# A nanobody against a Lymphocystivirus CARD domain

The surface that this nanobody covered on its target, a CARD domain-containing protein from Lymphocystivirus, was mostly helical, with a few loop residues alongside. It mixed hydrophobic side chains with serines and several acidic groups. All structures and binding effects described here were computed, and experiments might show otherwise.

Target sequence: MAQNLIRIHKIKIIYGGTKCYTLLLEKLQQESLITIEEYISLKTVSLRQIRDSVASLIESLQCEGEDCCRRLITCLKQDNRLRPFFPCTLSRCVKKLAL

Starting nanobody sequence: EVQLVESGGGLVQTGGSLRLSCTASGSISRLFFMGWYRQVPGTQYELVAGIIFNVLPTYEDSVKGRFTISRDNAKNTLYLQMNSLKPEDTGMYYCAGYRLRSSRSSWGQGTQVTVSS

Predicted structure:
Amino acid sequence: MAQNLIRIHKIKIIYGGTKCYTLLLEKLQQESLITIEEYISLKTVSLRQIRDSVASLIESLQCEGEDCCRRLITCLKQDNRLRPFFPCTLSRCVKKLAL
Amino acid sequence: EVQLVESGGGLVQTGGSLRLSCTASGSISRLFFMGWYRQVPGTQYELVAGIIFNVLPTYEDSVKGRFTISRDNAKNTLYLQMNSLKPEDTGMYYCAGYRLRSSRSSWGQGTQVTVSS
Repeated sequence: MAQNLIRIHKIKIIYGGTKCYTLLLEKLQQESLITIEEYISLKTVSLRQIRDSVASLIESLQCEGEDCCRRLITCLKQDNRLRPFFPCTLSRCVKKLAL
Repeated sequence: EVQLVESGGGLVQTGGSLRLSCTASGSISRLFFMGWYRQVPGTQYELVAGIIFNVLPTYEDSVKGRFTISRDNAKNTLYLQMNSLKPEDTGMYYCAGYRLRSSRSSWGQGTQVTVSS
């Protein structure tokens, strides 16, 4: 379920994460979705490569399984600092006909 | 556990080029770090080149400017392009990597690179 939600909305998630890169990394580290060492490394990514870094990070977390994907979606939807960068469409996959 | 398999090693003359490939039994997208290590018999493994995702390459000083690491998640492959090869580059080359949050590395069986003078 959560893995499919990320797959369906991947472009929007990557776009949002690109716009709030440092905040995203901070939250992921706080929630132990990445380690402090991984956080420090990923902060060094140049501005030109942030989109690719976010894409790789989302793909890697997606590959970790359903529980990891569920925790990621929770971070994006419920954190007050991240939420403005990720549209509420993340919560709408249950209702594919909602126009 | 991801299984890694190297290929592309061989015998080459000084100044020549080789391209090493490393393919995985699962998606390499799950790997945070991937790298190429080499070992001369009787010595410890040395990190030759590493990459975090496809965005943060790093190189041992002796290979900078000659070797290029790259990672192609669509082809599920890690590459090492080795140019201007020297006899000192001779050794067994291993692909290795680890996932986010993991302390355990996965390693290939190695591919031999031999540079003749």

Residues are numbered sequentially along each chain, without an antibody numbering scheme. All three complementarity-determining regions (CDRs) met the target. CDR1 reached the target's Glu38, Leu42 and Cys63. CDR2 covered Leu42, Val45 and the helical stretch from Gln49 to Ser60, while CDR3 lay against the Leu33 to Thr35 loop, Glu38, Ser60, Leu61 and Glu64. Each step made one mutation in the running best, the most favorable nanobody up to that point, and was judged against it.

## The CDR2 and CDR3 contacts

In step 1, L56P was predicted to be strongly deleterious. The binder's Leu56, in CDR2, had packed against the target's Val45, and the proline variant could not be placed on the target with confidence. Proline shortens the side chain's reach and restricts the backbone, and either effect could have disturbed this hydrophobic contact. Leucine was kept.

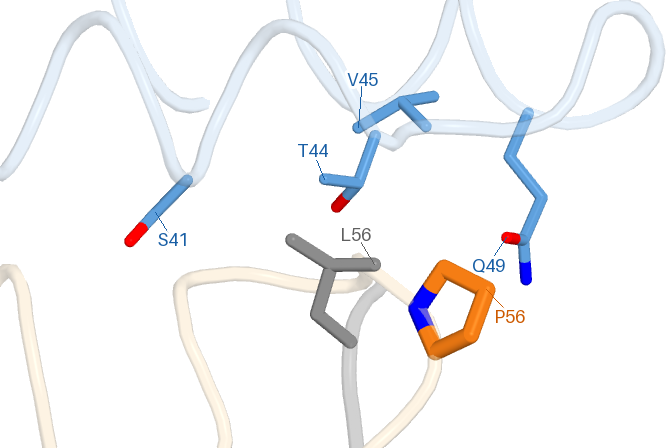
The L56P site, with the old side chain in gray, the new one in orange and the target's Ser41, Thr44, Val45 and Gln49 in blue. Dashes in these pictures mark polar contacts in a single prediction; the discussion ignores those that don't recur across predictions.

Step 2, R101D, gave a large predicted loss and was discarded. Arg101 of CDR3 had packed along the target's Leu33, Ile34 and Thr35, hydrogen-bonded to the Leu33 backbone and formed a salt bridge with Glu64. Its own backbone bonded to the target's Glu38. No reliable pose emerged for aspartate, which probably suffered both from its short reach and from bringing negative charge to an acidic site.

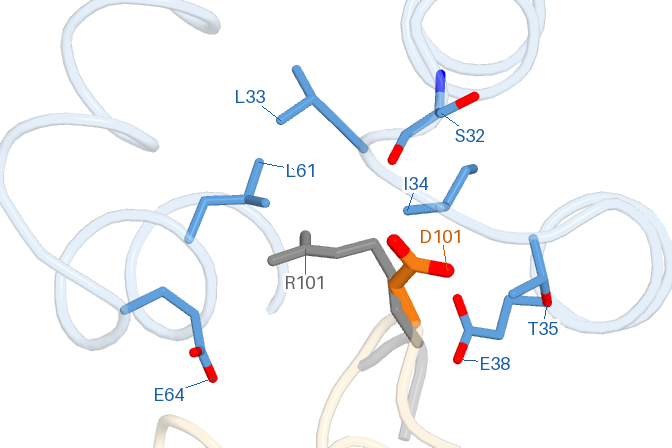
R101D beside the target's Leu33, Ile34, Thr35, Glu38 and Glu64.

L56Y, in step 3, was predicted to be highly damaging. Tyrosine replaced the leucine that rested on the target's Val45, and the model found no convincing arrangement of the complex. Taken with proline, this suggested that the position needed a flexible aliphatic side chain of moderate size, which neither ring could imitate. Leu56 stayed.

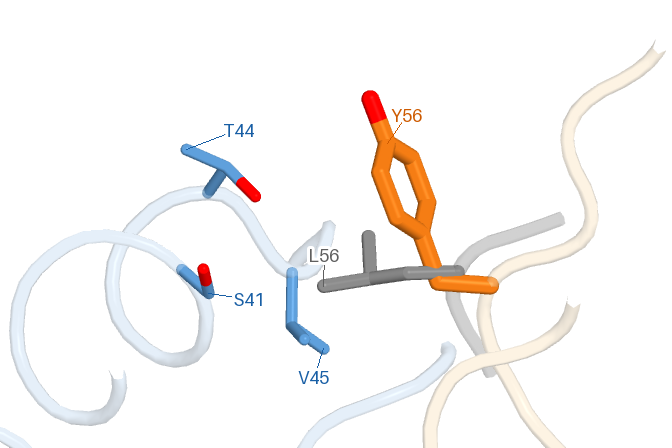
L56Y near the target's Ser41, Thr44 and Val45.

A large predicted loss followed V55S in step 4, so valine remained. Val55 of CDR2 had packed against the target's Gln49, Asp52 and Ser53 and made a backbone hydrogen bond to Gln49. The serine variant's position on the target was uncertain. Although these partners are polar, their carbon atoms offer a packing surface, which a small hydroxyl-bearing side chain may have covered poorly.

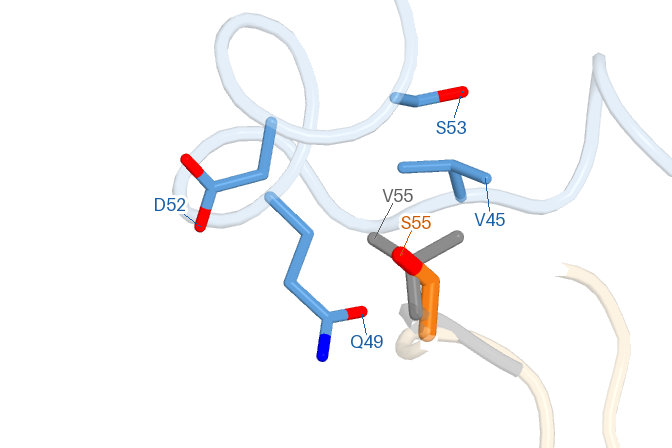
V55S with the target's Val45, Gln49, Asp52 and Ser53.

In step 5, V55L was predicted to be neutral. Leucine reproduced valine's packing on the target's Gln49, Asp52 and Ser53, along with the backbone bond to Gln49. The contrast with serine implied that nonpolar bulk mattered here more than exact shape. The extra carbon brought no advantage, and the running best kept valine.

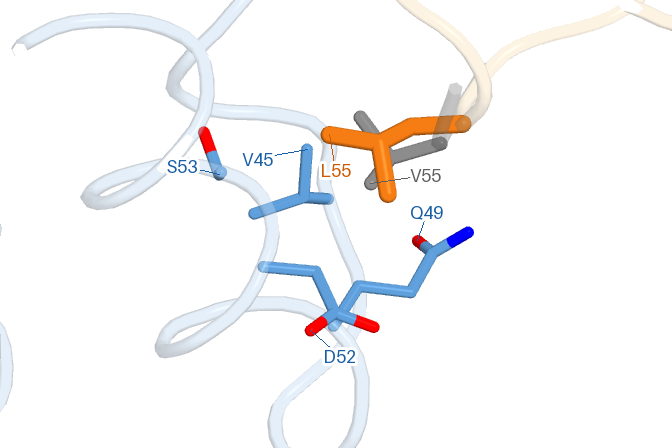
V55L with the target's Val45, Gln49, Asp52 and Ser53.

Step 6, R99Y, was predicted to be tolerated, without a gain, and was not adopted. Arg99 of CDR3 had only grazed the target's Glu38 and Glu64, and tyrosine grazed Glu38 alone. Nearby, the binder's Leu100 lost its packing on the target's Ile34 and Ser60, and Arg101 lost Thr35. Apparently the charge at position 99 contributed little, and CDR3 could absorb some loosening.

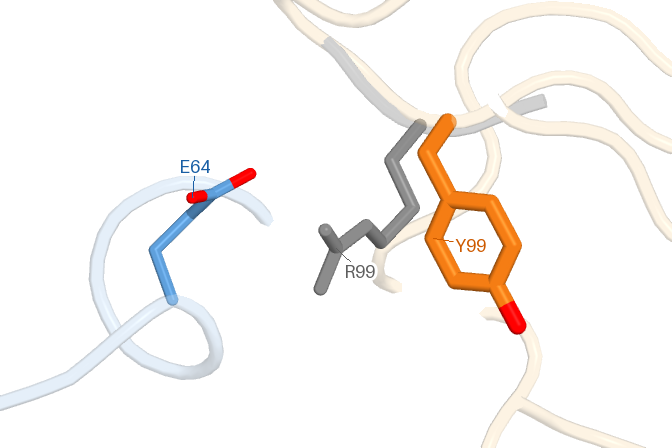
R99Y near the target's Glu64.

R101L, in step 7, was predicted to be deleterious, and arginine was retained. Leucine still packed on the target's Leu33, Ile34 and Thr35 and kept the backbone bond to Glu38, but it could make neither the hydrogen bond to Leu33 nor the salt bridge with Glu64. The loss was milder than with aspartate, suggesting that arginine served both through its hydrocarbon stem and through its charged, hydrogen-bonding tip.

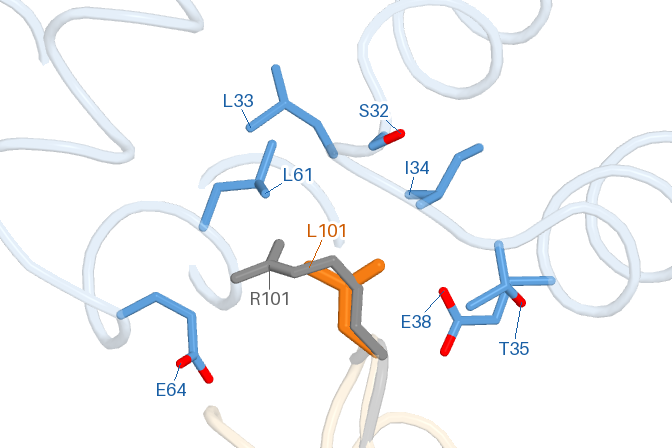
R101L beside the target's Leu33, Ile34, Thr35, Glu38 and Glu64.

## CDR1 and the aromatic contacts

Step 8, S27Y, left predicted binding about where it was. Ser27 of CDR1 had brushed the target's Cys63, whereas tyrosine made no persistent contact. A larger side chain thus did not enlarge the interface at this peripheral position, and the mutation was set aside.

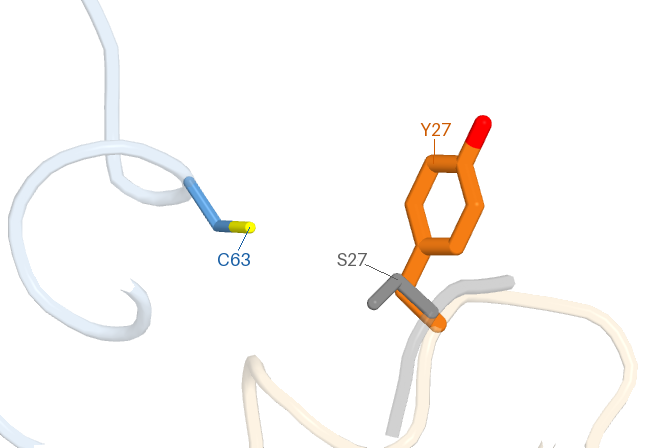
S27Y near the target's Cys63.

In step 9, S29Q was predicted to be neutral. The binder's Ser29 had lain only loosely against the target's Glu59, Ser60 and Cys63. Glutamine packed on Glu59 and hydrogen-bonded to it, and its backbone bonded to Ser60. These additions may have done no more than repay the cost of displacing water and ordering a flexible side chain. Serine stayed.

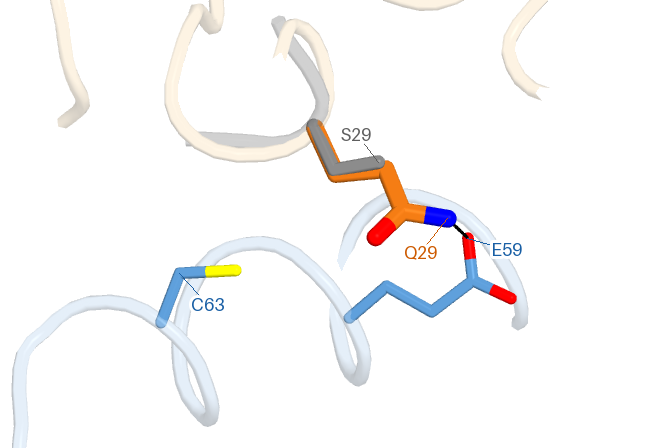
S29Q with the target's Glu59 and Cys63.

F53R, in step 10, was predicted to be severely damaging and was dropped. Phe53 of CDR2 had packed against the target's Leu42, Ser56, Leu57 and Ser60, and the arginine variant yielded no dependable pose. A patch containing these leucines probably suited a broad nonpolar ring far better than a charged group, which is costly to remove from water.

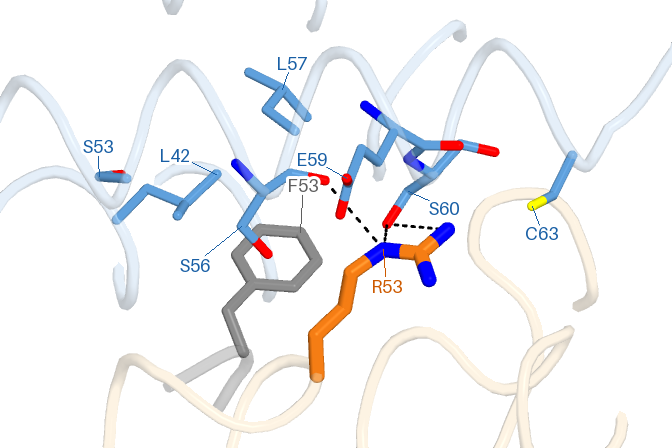
F53R among the target's Leu42, Ser56, Leu57 and Ser60.

Step 11, S27M, produced neither a predicted gain nor a loss. Like tyrosine, methionine gave up serine's faint contact with the target's Cys63 and found no steady replacement. Position 27 seemed indifferent to these changes in size and polarity, and it remained serine.

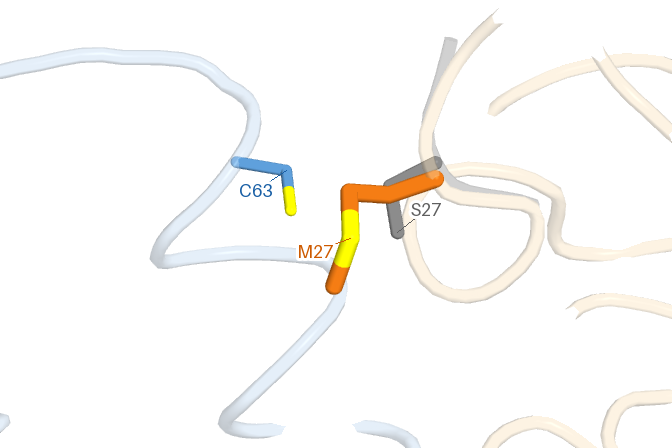
S27M near the target's Cys63.

In step 12, L31F was predicted to be beneficial, and the variant became the running best. Neither leucine nor phenylalanine at this CDR1 position made steady contact with the target, so direct contacts did not explain the gain. The ring may have helped to shape the loop between the binder's Arg30 and Phe32, both of which did meet the target.

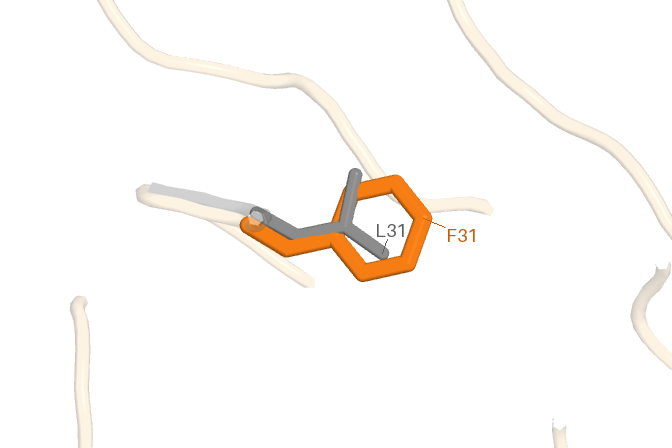
L31F, with no target residue close enough to be drawn.

F32L, made in step 13 with Phe31 in place, brought a large predicted loss. The binder's Phe32 had packed on the target's Glu38 and Leu42, and the leucine variant could not be positioned reliably. Hydrophobicity alone appeared insufficient, perhaps because spanning these residues took the width of an aromatic ring. Phe32 was kept.

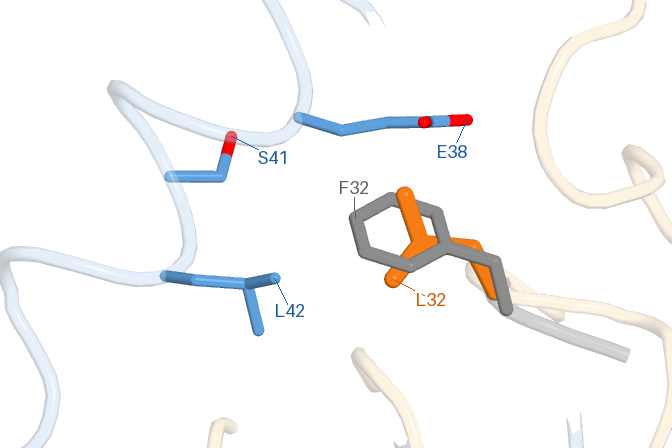
F32L against the target's Glu38, Ser41 and Leu42.

Step 14, F53I, was predicted to be strongly deleterious and was not carried forward. Isoleucine packed on the target's Ser53 and Ser56 but missed Leu42, Leu57 and Ser60, which phenylalanine had covered. The binder's Leu100 picked up Leu57, and a backbone hydrogen bond to the target's Ser60 passed from the binder's Arg30 to Ser29, without making up the deficit. Together with arginine, this pointed to a need for both nonpolar character and a large, flat surface.

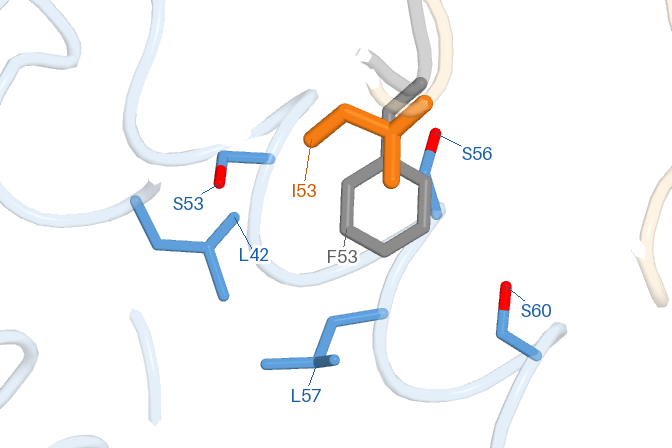
F53I among the target's Leu42, Ser53, Ser56, Leu57 and Ser60.

## CDR3 in and around the Ile34 and Leu61 patch of the target

In step 15, L100V was predicted to be damaging, and leucine stayed. Leu100 of CDR3 had packed on the target's Ile34, Ser60 and Leu61. Valine kept the latter two and touched Glu64, but no longer reached Ile34. The binder also lost hydrogen bonds from Ser29 to the target's Glu59 and from the Arg30 backbone to Ser60, as well as Arg101's packing on Thr35. The shorter side chain may have changed how both loops sat.

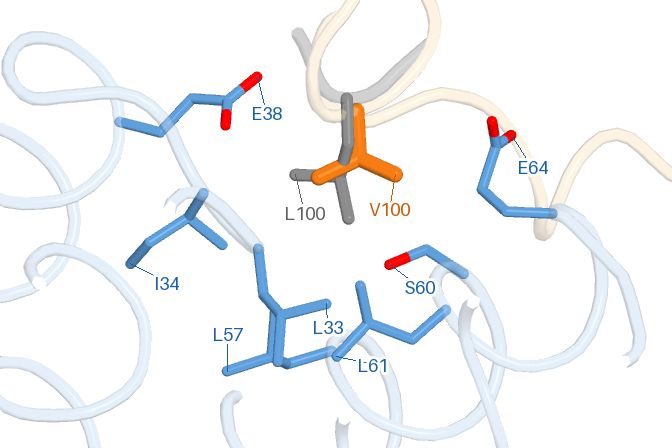
L100V among the target's Ile34, Ser60, Leu61 and Glu64.

Step 16, Y98R, gave a predicted gain and joined L31F in the running best. Neither side chain at this CDR3 position touched the target steadily, so the contacts left the result unexplained. Added positive charge may have complemented the acidic surface from a distance, or arginine may have altered the loop's preferred shape.

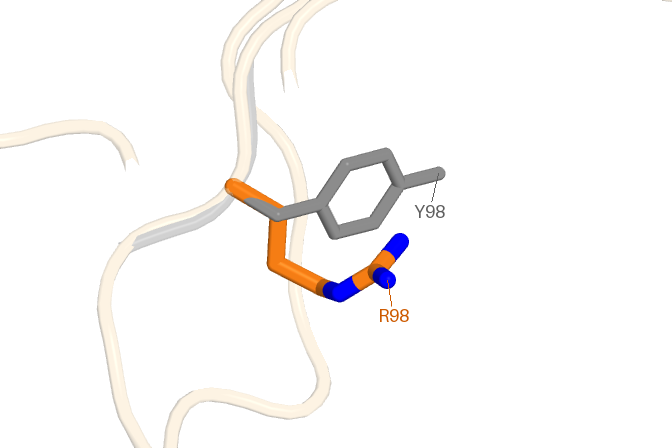
Y98R, with no target residue close enough to be drawn.

L100K, in step 17, was predicted to be highly deleterious and was rejected. Lysine kept leucine's packing on the target's Glu38 and Ser60 and hydrogen-bonded to the Leu33 backbone, but it abandoned Ile34 and Leu61. The binder's Arg101 also came away from the target's Ile34 and Thr35, and Arg30 lost its backbone bond to Ser60. Despite the nearby glutamates, a charged side chain seemed a poor exchange for hydrophobic packing.

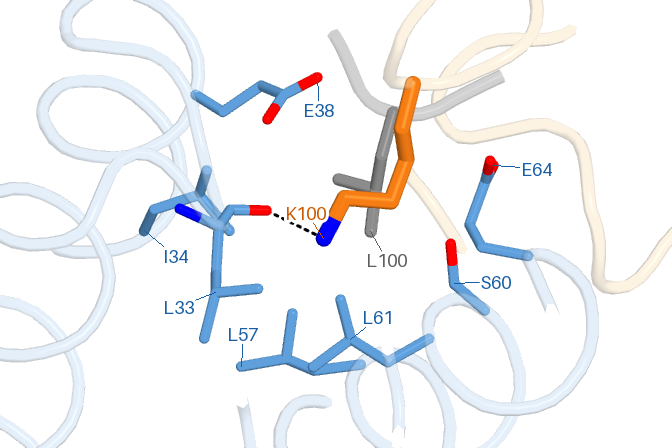
L100K among the target's Leu33, Ile34, Glu38, Ser60 and Leu61.

In step 18, L100I was predicted to be neutral, and the running best was unchanged. Isoleucine preserved packing on the target's Ile34, Ser60 and Leu61, exchanging Glu38 for Glu64. The binder's Ser29 gained a backbone bond to Ser60, while Arg101 lost its Thr35 contact and its salt bridge with Glu64. An aliphatic side chain of leucine's size apparently sufficed, and the salt bridge was not indispensable in this setting.

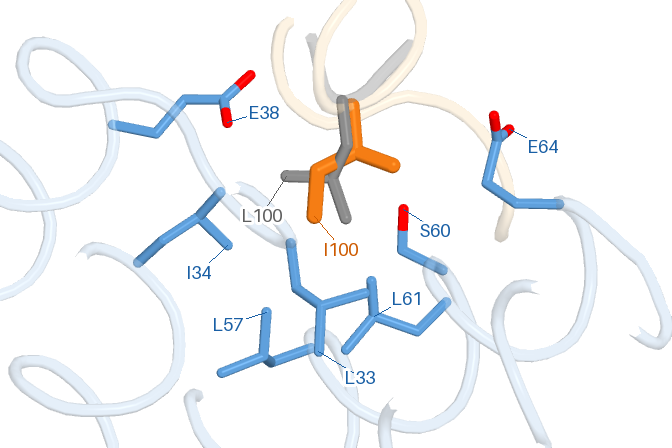
L100I among the target's Ile34, Glu38, Ser60, Leu61 and Glu64.

Step 19, L100S, ended in a large predicted loss and was discarded. With serine replacing the leucine that had packed on the target's Ile34, Glu38, Ser60 and Leu61, the model could not settle on a pose. Small size and polarity probably compounded each other, consistent with the losses for the shorter valine and the charged lysine.

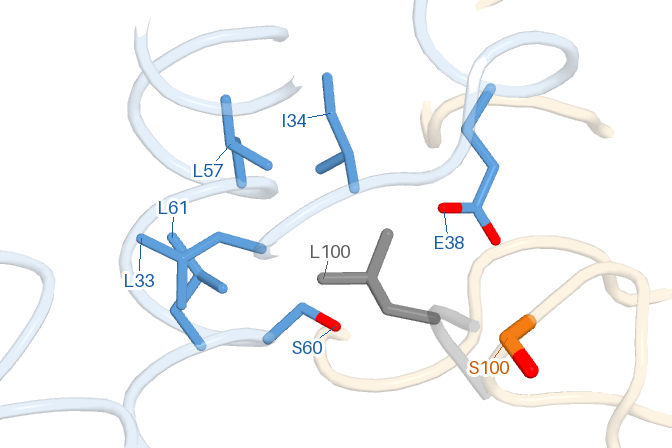
L100S laid onto the earlier design's pose, with the target's Ile34, Glu38, Ser60 and Leu61.

## The complete interface

The best design overall carried L31F and Y98R. It was predicted to bind far better than the starting nanobody, and its interface was modelled with confidence.

Final nanobody sequence: EVQLVESGGGLVQTGGSLRLSCTASGSISRFFFMGWYRQVPGTQYELVAGIIFNVLPTYEDSVKGRFTISRDNAKNTLYLQMNSLKPEDTGMYYCAGRRLRSSRSSWGQGTQVTVSS

Its main packing residues were those of the start. Around them, the binder's Ser29, Asn54 and Arg30 backbone hydrogen-bonded to the target's Glu59, Ser56 and Ser60, respectively. Arg101 held its salt bridge with the target's Glu64 but no longer bonded to the Leu33 backbone, and it lay close to the like-charged Arg71.

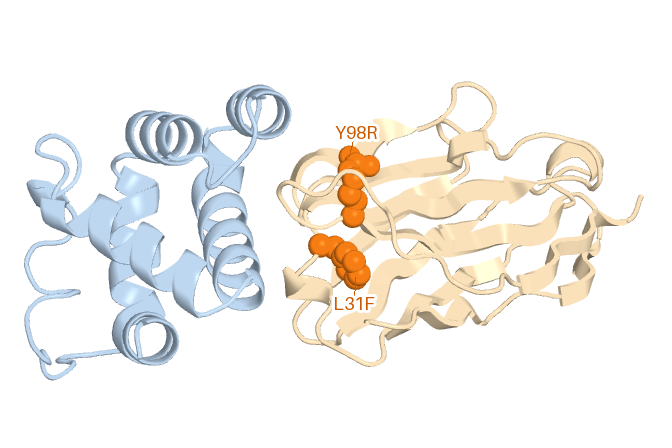
The whole final complex, with the target in pale blue, the binder in pale orange and the side chains changed by L31F and Y98R as orange spheres.

## What this target wants from a binder

The predictions favored well-fitted nonpolar side chains across all three loops. Phenylalanine was preferred at binder positions 32 and 53, both against the target's Leu42. Position 100 needed leucine or isoleucine over the target's Ile34 and Leu61, position 55 accepted valine or leucine, and position 56 favored leucine on the target's Val45. Arginine best suited position 101, where it could pack along the target's loop and offer a positive tip to Glu64.

The predicted gains came from Phe31 and Arg98, which adjoined the contact residues without steadily touching the target, while the mutations tried at positions 27, 29 and 99 made little difference. The predictions argued against replacing either contact phenylalanine with a smaller aliphatic residue, putting positive charge at 53 or 100, using serine at 55 or 100, shortening 100 to valine, placing proline or tyrosine at 56, and removing or reversing the charge at 101.